# Changing a minibinder against RNA polymerase subunit sigma-70

Target, sigma-70 or possibly one domain of it: MTTEEVKKILKNASEAVRAYRLARDKANNYGEILSGGKGIRYDSDGGTHERKGNPVENAYCVLADYQTEAHELFVKMNEARQTAEKLIASVPDPAQREVLTRRYIIGERWEDIAVCMNFSARRIYQIHGYALKNISLNFTIHL

Starting binder, 82 residues: DSKNEEIKRQIKRLMKKVKNKKIKKLAMELLELIDKNDSFSDYDGSSYFEDFDSSGLYKEFENFLKNIEKLVKIHEKAEKKQ

The site lies on the target's helices, where nonpolar side chains mingle with polar and charged ones. The binder meets it with its second and third helices and nearby loops. All structures and binding outcomes here are computed, not measured. Each trial is made on, and compared with, the best design so far.

## Phe40Glu/Phe64Gln

Q: Binder Phe40 rests on target Asn78 and Gln82, and binder Phe64 on target Tyr20, Gln67, Ala70 and His71. What does Phe40Glu/Phe64Gln do to the interaction?

A: It is predicted to loosen it, and both changes are dropped. Glu40 hydrogen-bonds to target Gln82, but Gln64 only grazes its surroundings. Lost nonpolar packing is a likely cost.

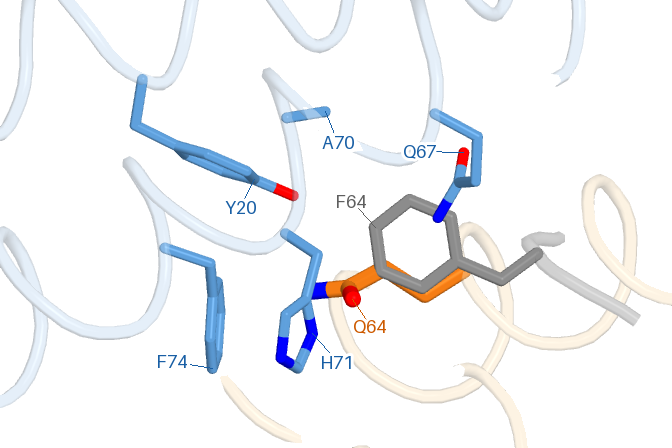
Phe64Gln near target Tyr20, Gln67 and His71, with the old side chain gray, the new orange and target residues blue. Here and below, any dashes link polar atoms that lie close in one sampled model; the text counts only contacts that most of the models share.

## Lys70Arg

Q: Binder Lys70, in the third helix, lies against target Gly31. Does Lys70Arg enhance binding?

A: Yes, predicted binding is enhanced, and the change is kept. Arg70 adds packing on target Glu32 and hydrogen bonds to Ser35 and the Gly31 backbone. Its broad guanidinium group probably reaches more partners than lysine's amine.

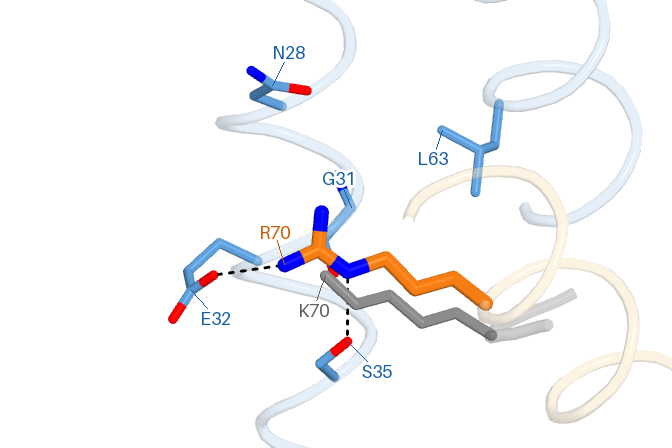
Lys70Arg beside target Gly31, Glu32 and Ser35.

## Glu60Ser

Q: Binder Glu60 touches target Phe74, hydrogen-bonds to Tyr20 and forms a salt bridge with Arg24. True or false: Glu60Ser weakens binding.

A: True, predicted binding is far weaker, so Glu60 stays. The binder shifts, and Ser60 bonds to target Gln67 instead. Serine presumably lacks the reach and charge to hold Tyr20 and Arg24.

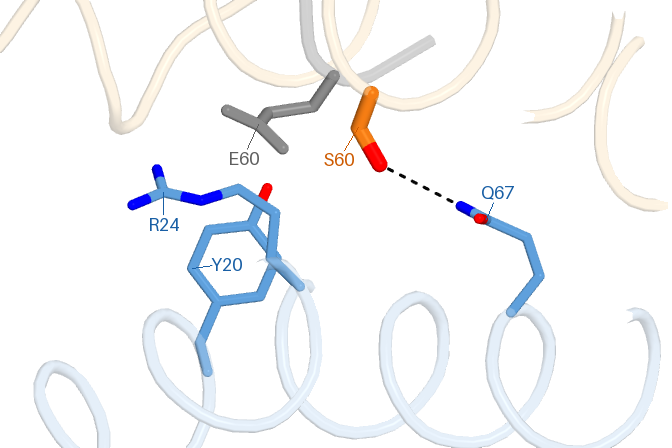
Glu60Ser with target Tyr20, Arg24 and Gln67, the old binder overlaid on the new pose.

## Leu26Val/Phe64Leu

Q: Binder Leu26, in the second helix, touches target Gln67, while binder Phe64 lies among target Tyr20, Gln67, Ala70, His71 and Phe74. How does Leu26Val/Phe64Leu affect the interaction?

A: It tightens the modelled interaction, and both changes carry forward. Val26 meets target Ala64 and Gln67, while Leu64 retains His71 and a backbone bond to Gln67. Binder Lys22 and Glu29 gain contacts, though Arg70 loses its earlier hydrogen bonds. Smaller nonpolar residues may let the helices settle better, but neither change can be credited alone.

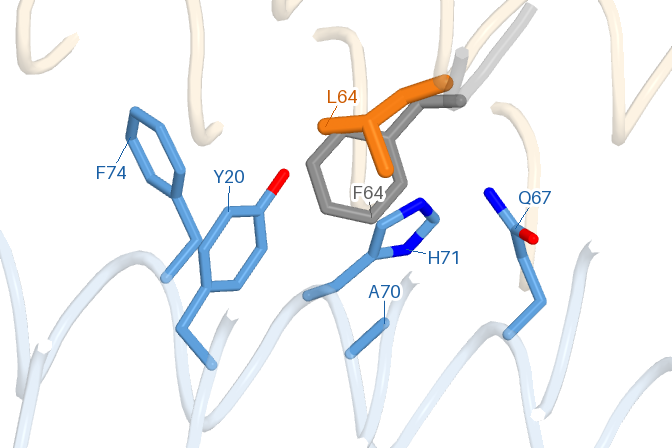
Phe64Leu among target Tyr20, Gln67 and His71.

## Arg70Glu/Ile74Trp

Q: Binder Arg70 contacts target Asn28, Gly31 and Glu32, and binder Ile74 touches target Leu34. Is binding enhanced by Arg70Glu/Ile74Trp?

A: No, it is predicted to be greatly diminished, and the pair is discarded. No reliable pose emerges. Glutamate might repel target Glu32, or tryptophan might be too bulky.

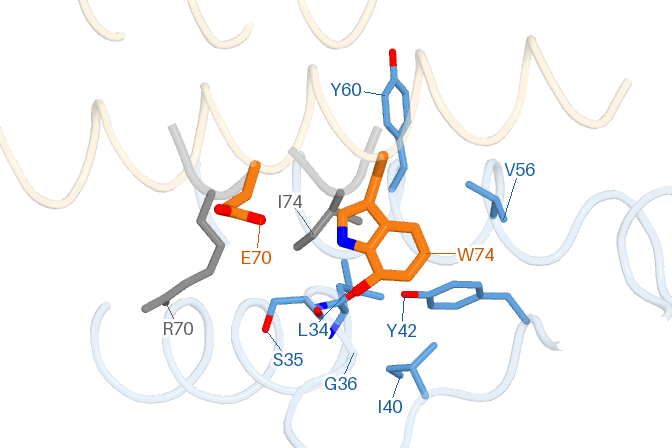
Arg70Glu/Ile74Trp near target Leu34, Ser35 and Val56.

## Asn20Phe/Val26Thr

Q: Binder loop residue Asn20 hydrogen-bonds to target Tyr60, and binder Val26 sits against target Ala64 and Gln67. True or false: Asn20Phe/Val26Thr weakens binding.

A: True, computed binding falls sharply, and neither change is kept. The binder's placement becomes uncertain. Phenylalanine cannot make that side-chain hydrogen bond, and threonine brings a hydroxyl into a packed spot; either could matter.

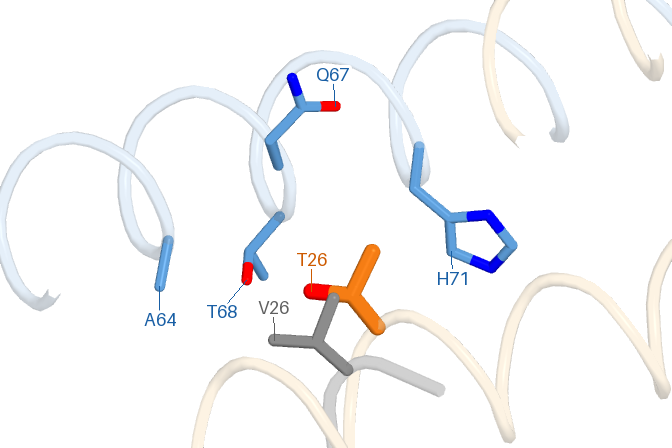
Val26Thr beside target Ala64 and Gln67.

## Gly56Phe/Ala78Ile

Q: In the binder's third helix, Gly56 has no steady partner and Ala78 touches target Val56. What does Gly56Phe/Ala78Ile do to the interaction?

A: It is predicted to tighten it, and both changes are adopted. Phe56 lies against target Met77 and Arg81, and Ile78 stays on target Val56. Added nonpolar coverage probably helps, as may replacing a flexible glycine within a helix, though their shares are unknown.

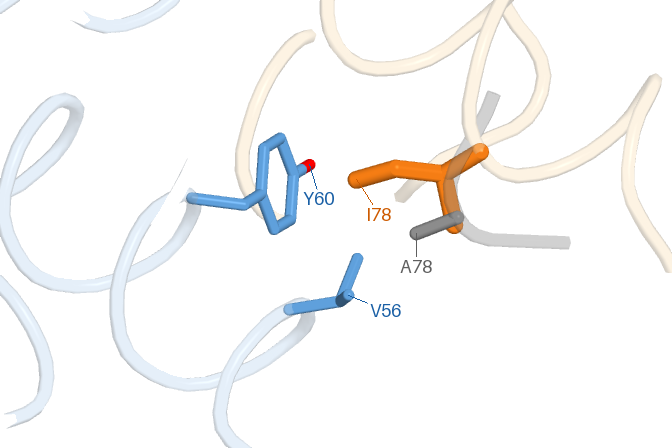
Ala78Ile with target Val56 and Tyr60.

## Leu33Glu

Q: Binder Leu33, in the second helix, rests on target His71 and Phe74. Does Leu33Glu enhance binding?

A: No, predicted binding is much diminished, so leucine remains. Glu33 touches target Phe74 and Val75 and hydrogen-bonds to Asn78, but leaves His71, and binder Val26 loses its packing. A carboxylate seems a poor match for this largely nonpolar patch.

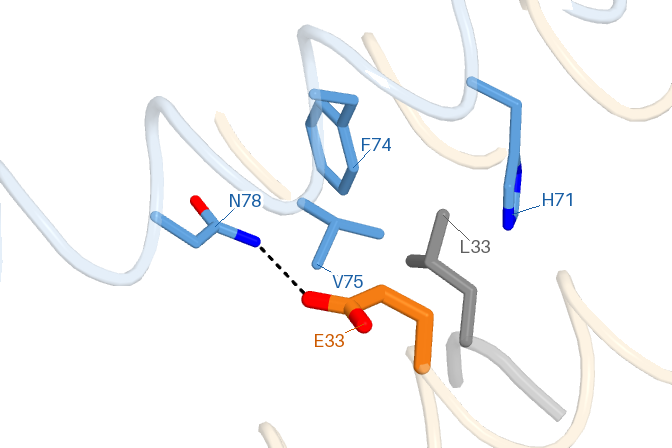
Leu33Glu among target His71, Phe74, Val75 and Asn78.

## Phe49Ser

Q: Binder Phe49, early in the third helix, nestles among target Glu85, Ile88, Ala89 and Thr101. True or false: Phe49Ser weakens binding.

A: True, the modelled binding weakens, and the change is dropped. Ser49 only brushes target Glu85 and Thr101, and binder Tyr48 leaves target Arg97. Serine is probably too small to fill the space.

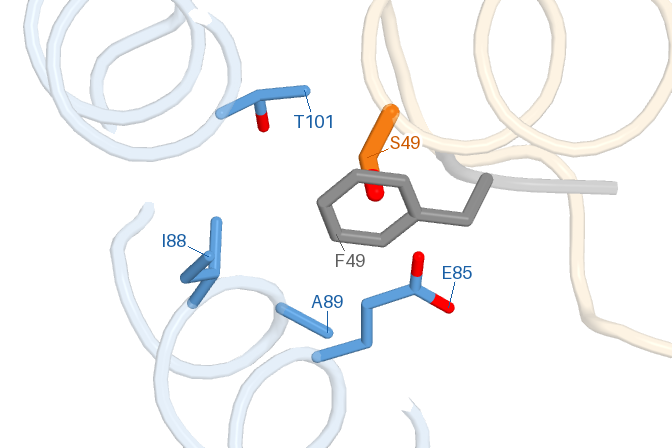
Phe49Ser with target Glu85, Ile88, Ala89 and Thr101.

## Phe40Glu

Q: Binder Phe40, in a loop, now has no lasting target contact. What does Phe40Glu alone do to the interaction?

A: Nothing notable; the predicted interaction holds, and the best design so far stands. Glu40 finds no steady partner either. This hints that Phe64Gln caused the first trial's loss, although Phe40 touched the target then.

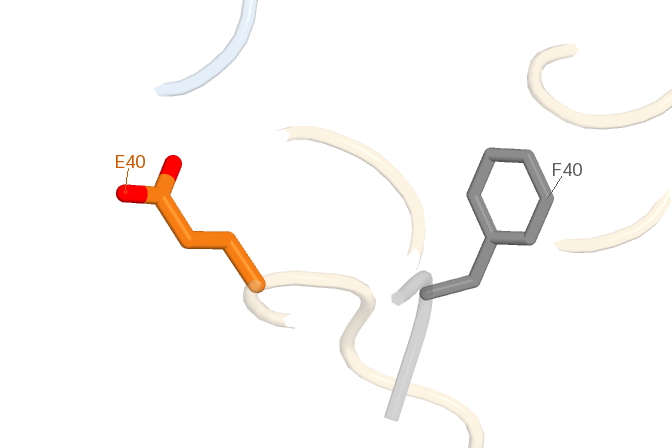
Phe40Glu, the old binder overlaid on the new pose, with no target residue near enough to draw.

## Glu29Ser/Phe49Ser

Q: Binder Glu29 hydrogen-bonds to target Thr68 and His71, while binder Phe49 contacts target Glu85, Ile88, Ala89 and Thr101. Is binding enhanced by Glu29Ser/Phe49Ser?

A: No, computed binding is diminished, and both are set aside. Ser29 keeps only the bond to target His71, and Ser49 scarcely reaches Thr101. Phe49Ser is unfavorable by itself, so the effect of Glu29Ser is unclear.

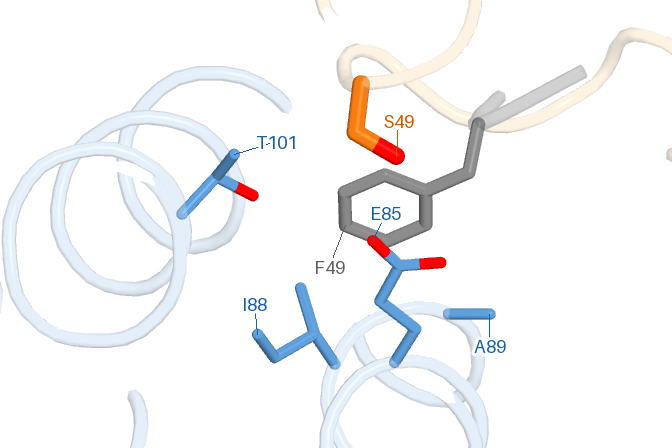
Phe49Ser, from the paired change, near target Ile88, Ala89 and Thr101.

## Leu33Ile

Q: Binder Leu33 lies across target His71 and Phe74. True or false: Leu33Ile weakens binding.

A: True, predicted binding is far weaker, and Leu33 stays. Ile33 retains only target Phe74, the binder moves, and binder Asn20 and Lys22 lose contacts. Isoleucine branches nearer the backbone, so shape appears to matter here as well as nonpolar character.

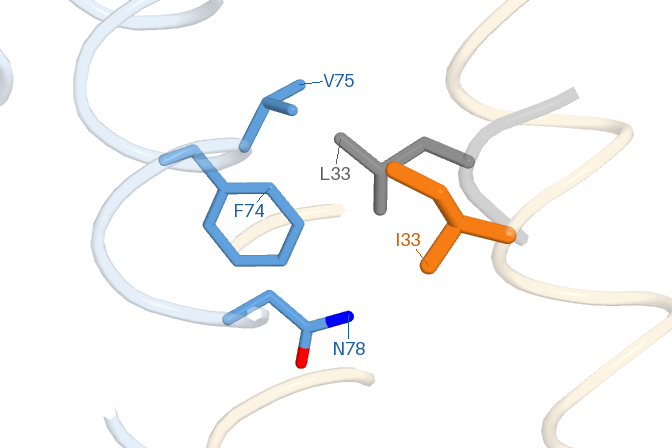
Leu33Ile with target Phe74, Val75 and Asn78, the old binder overlaid on the new pose.

## Tyr48Thr

Q: Binder Tyr48, in the third helix, leans on target Arg97. How does Tyr48Thr affect the interaction?

A: It greatly loosens the modelled interaction and is not kept. Thr48 hydrogen-bonds to Arg97, while binder Phe49 loses target Glu85. The ring may cover arginine better and steady its neighbor, but the contacts hardly explain so large a loss.

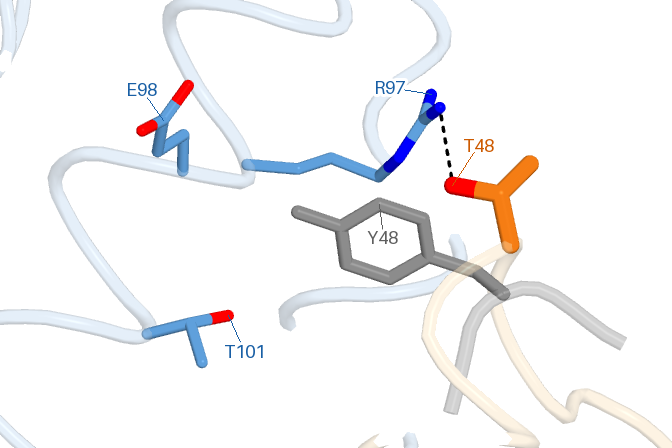
Tyr48Thr beside target Arg97, Glu98 and Thr101.

## Ser46Pro/Leu64Arg

Q: Binder loop residue Ser46 grazes target Ala89, and binder Leu64 contacts target Tyr20, Gln67 and His71. Does Ser46Pro/Leu64Arg enhance binding?

A: No, predicted binding drops steeply, and both changes are discarded. Pro46 still just brushes Ala89. Arg64 bonds to target His71, while binder Glu29 loses its bonds to target Thr68 and His71. Arginine may disturb that network, though proline could also strain the loop.

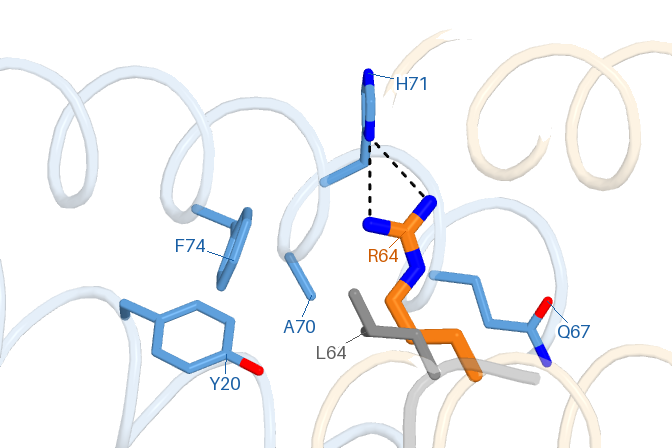
Leu64Arg among target Tyr20, Gln67 and His71.

## Leu30Phe/Leu33Gln

Q: Binder Leu30 lightly touches target His71, and binder Leu33 rests on His71 and Phe74. True or false: Leu30Phe/Leu33Gln weakens binding.

A: True, binding is predicted to be far weaker, so neither carries forward. No dependable pose is found. This fits the earlier losses on replacing Leu33, but crowding by Phe30 cannot be excluded.

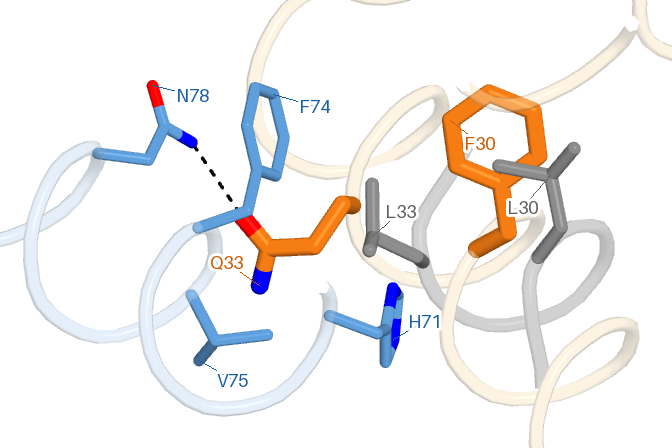
Leu30Phe/Leu33Gln near target His71, Phe74 and Val75.

## Phe49Leu/Phe52Leu

Q: Binder Phe49 sits among target Glu85, Ile88, Ala89 and Thr101, and binder Phe52 on target Ile105 and Ile106. What does Phe49Leu/Phe52Leu do to the interaction?

A: It loosens the computed interaction, and both phenylalanines stay. Leu49 holds only target Thr101, and Leu52 just skims Thr101 and Ile106. Leucine probably covers too little surface at one or both positions.

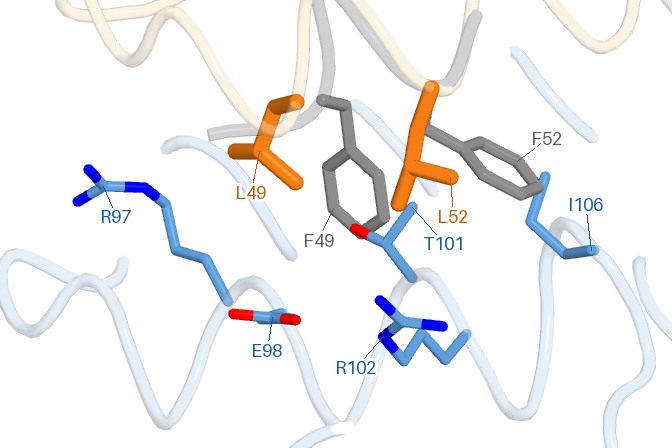
Phe49Leu/Phe52Leu with target Thr101 and Ile106, the old binder overlaid on the new pose.

## What this target wants from a binder

The best design overall carries Leu26Val/Gly56Phe/Phe64Leu/Lys70Arg/Ala78Ile. It is predicted to bind far better than the start, with a confidently modelled interface.

Final sequence: DSKNEEIKRQIKRLMKKVKNKKIKKVAMELLELIDKNDSFSDYDGSSYFEDFDSSFLYKEFENLLKNIERLVKIHEKIEKKQ

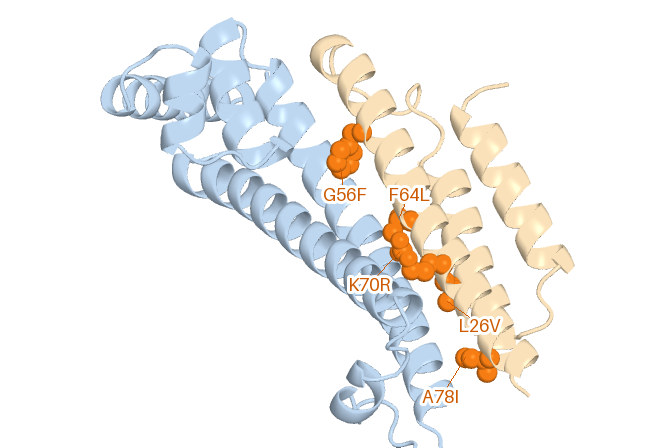
The whole final complex, with the target pale blue, the binder pale orange and the changed side chains as orange spheres.

The predictions favor well-fitted nonpolar packing supported by specific polar contacts. Single changes give the clearest evidence. Binder position 33 prefers leucine against target His71 and Phe74, while positions 48 and 49 prefer aromatic rings, on target Arg97 and near Ile88 and Thr101 respectively. Binder position 60 suits a long acidic side chain reaching target Tyr20 and Arg24, and position 70 suits arginine beside target Gly31 and Glu32.

Paired changes give less certain support to compact nonpolar residues at binder positions 26 and 64, phenylalanine at 52 and 56, and isoleucine at 78. Binder position 40 tolerates glutamate once it is clear of the target.

The predictions argue against shrinking the binder's aromatics at 48 and 49, reshaping Leu33, removing the acid at 60, or putting polar side chains at 33 and probably 64. At these positions, a new hydrogen bond does not appear to repay the contacts it replaces.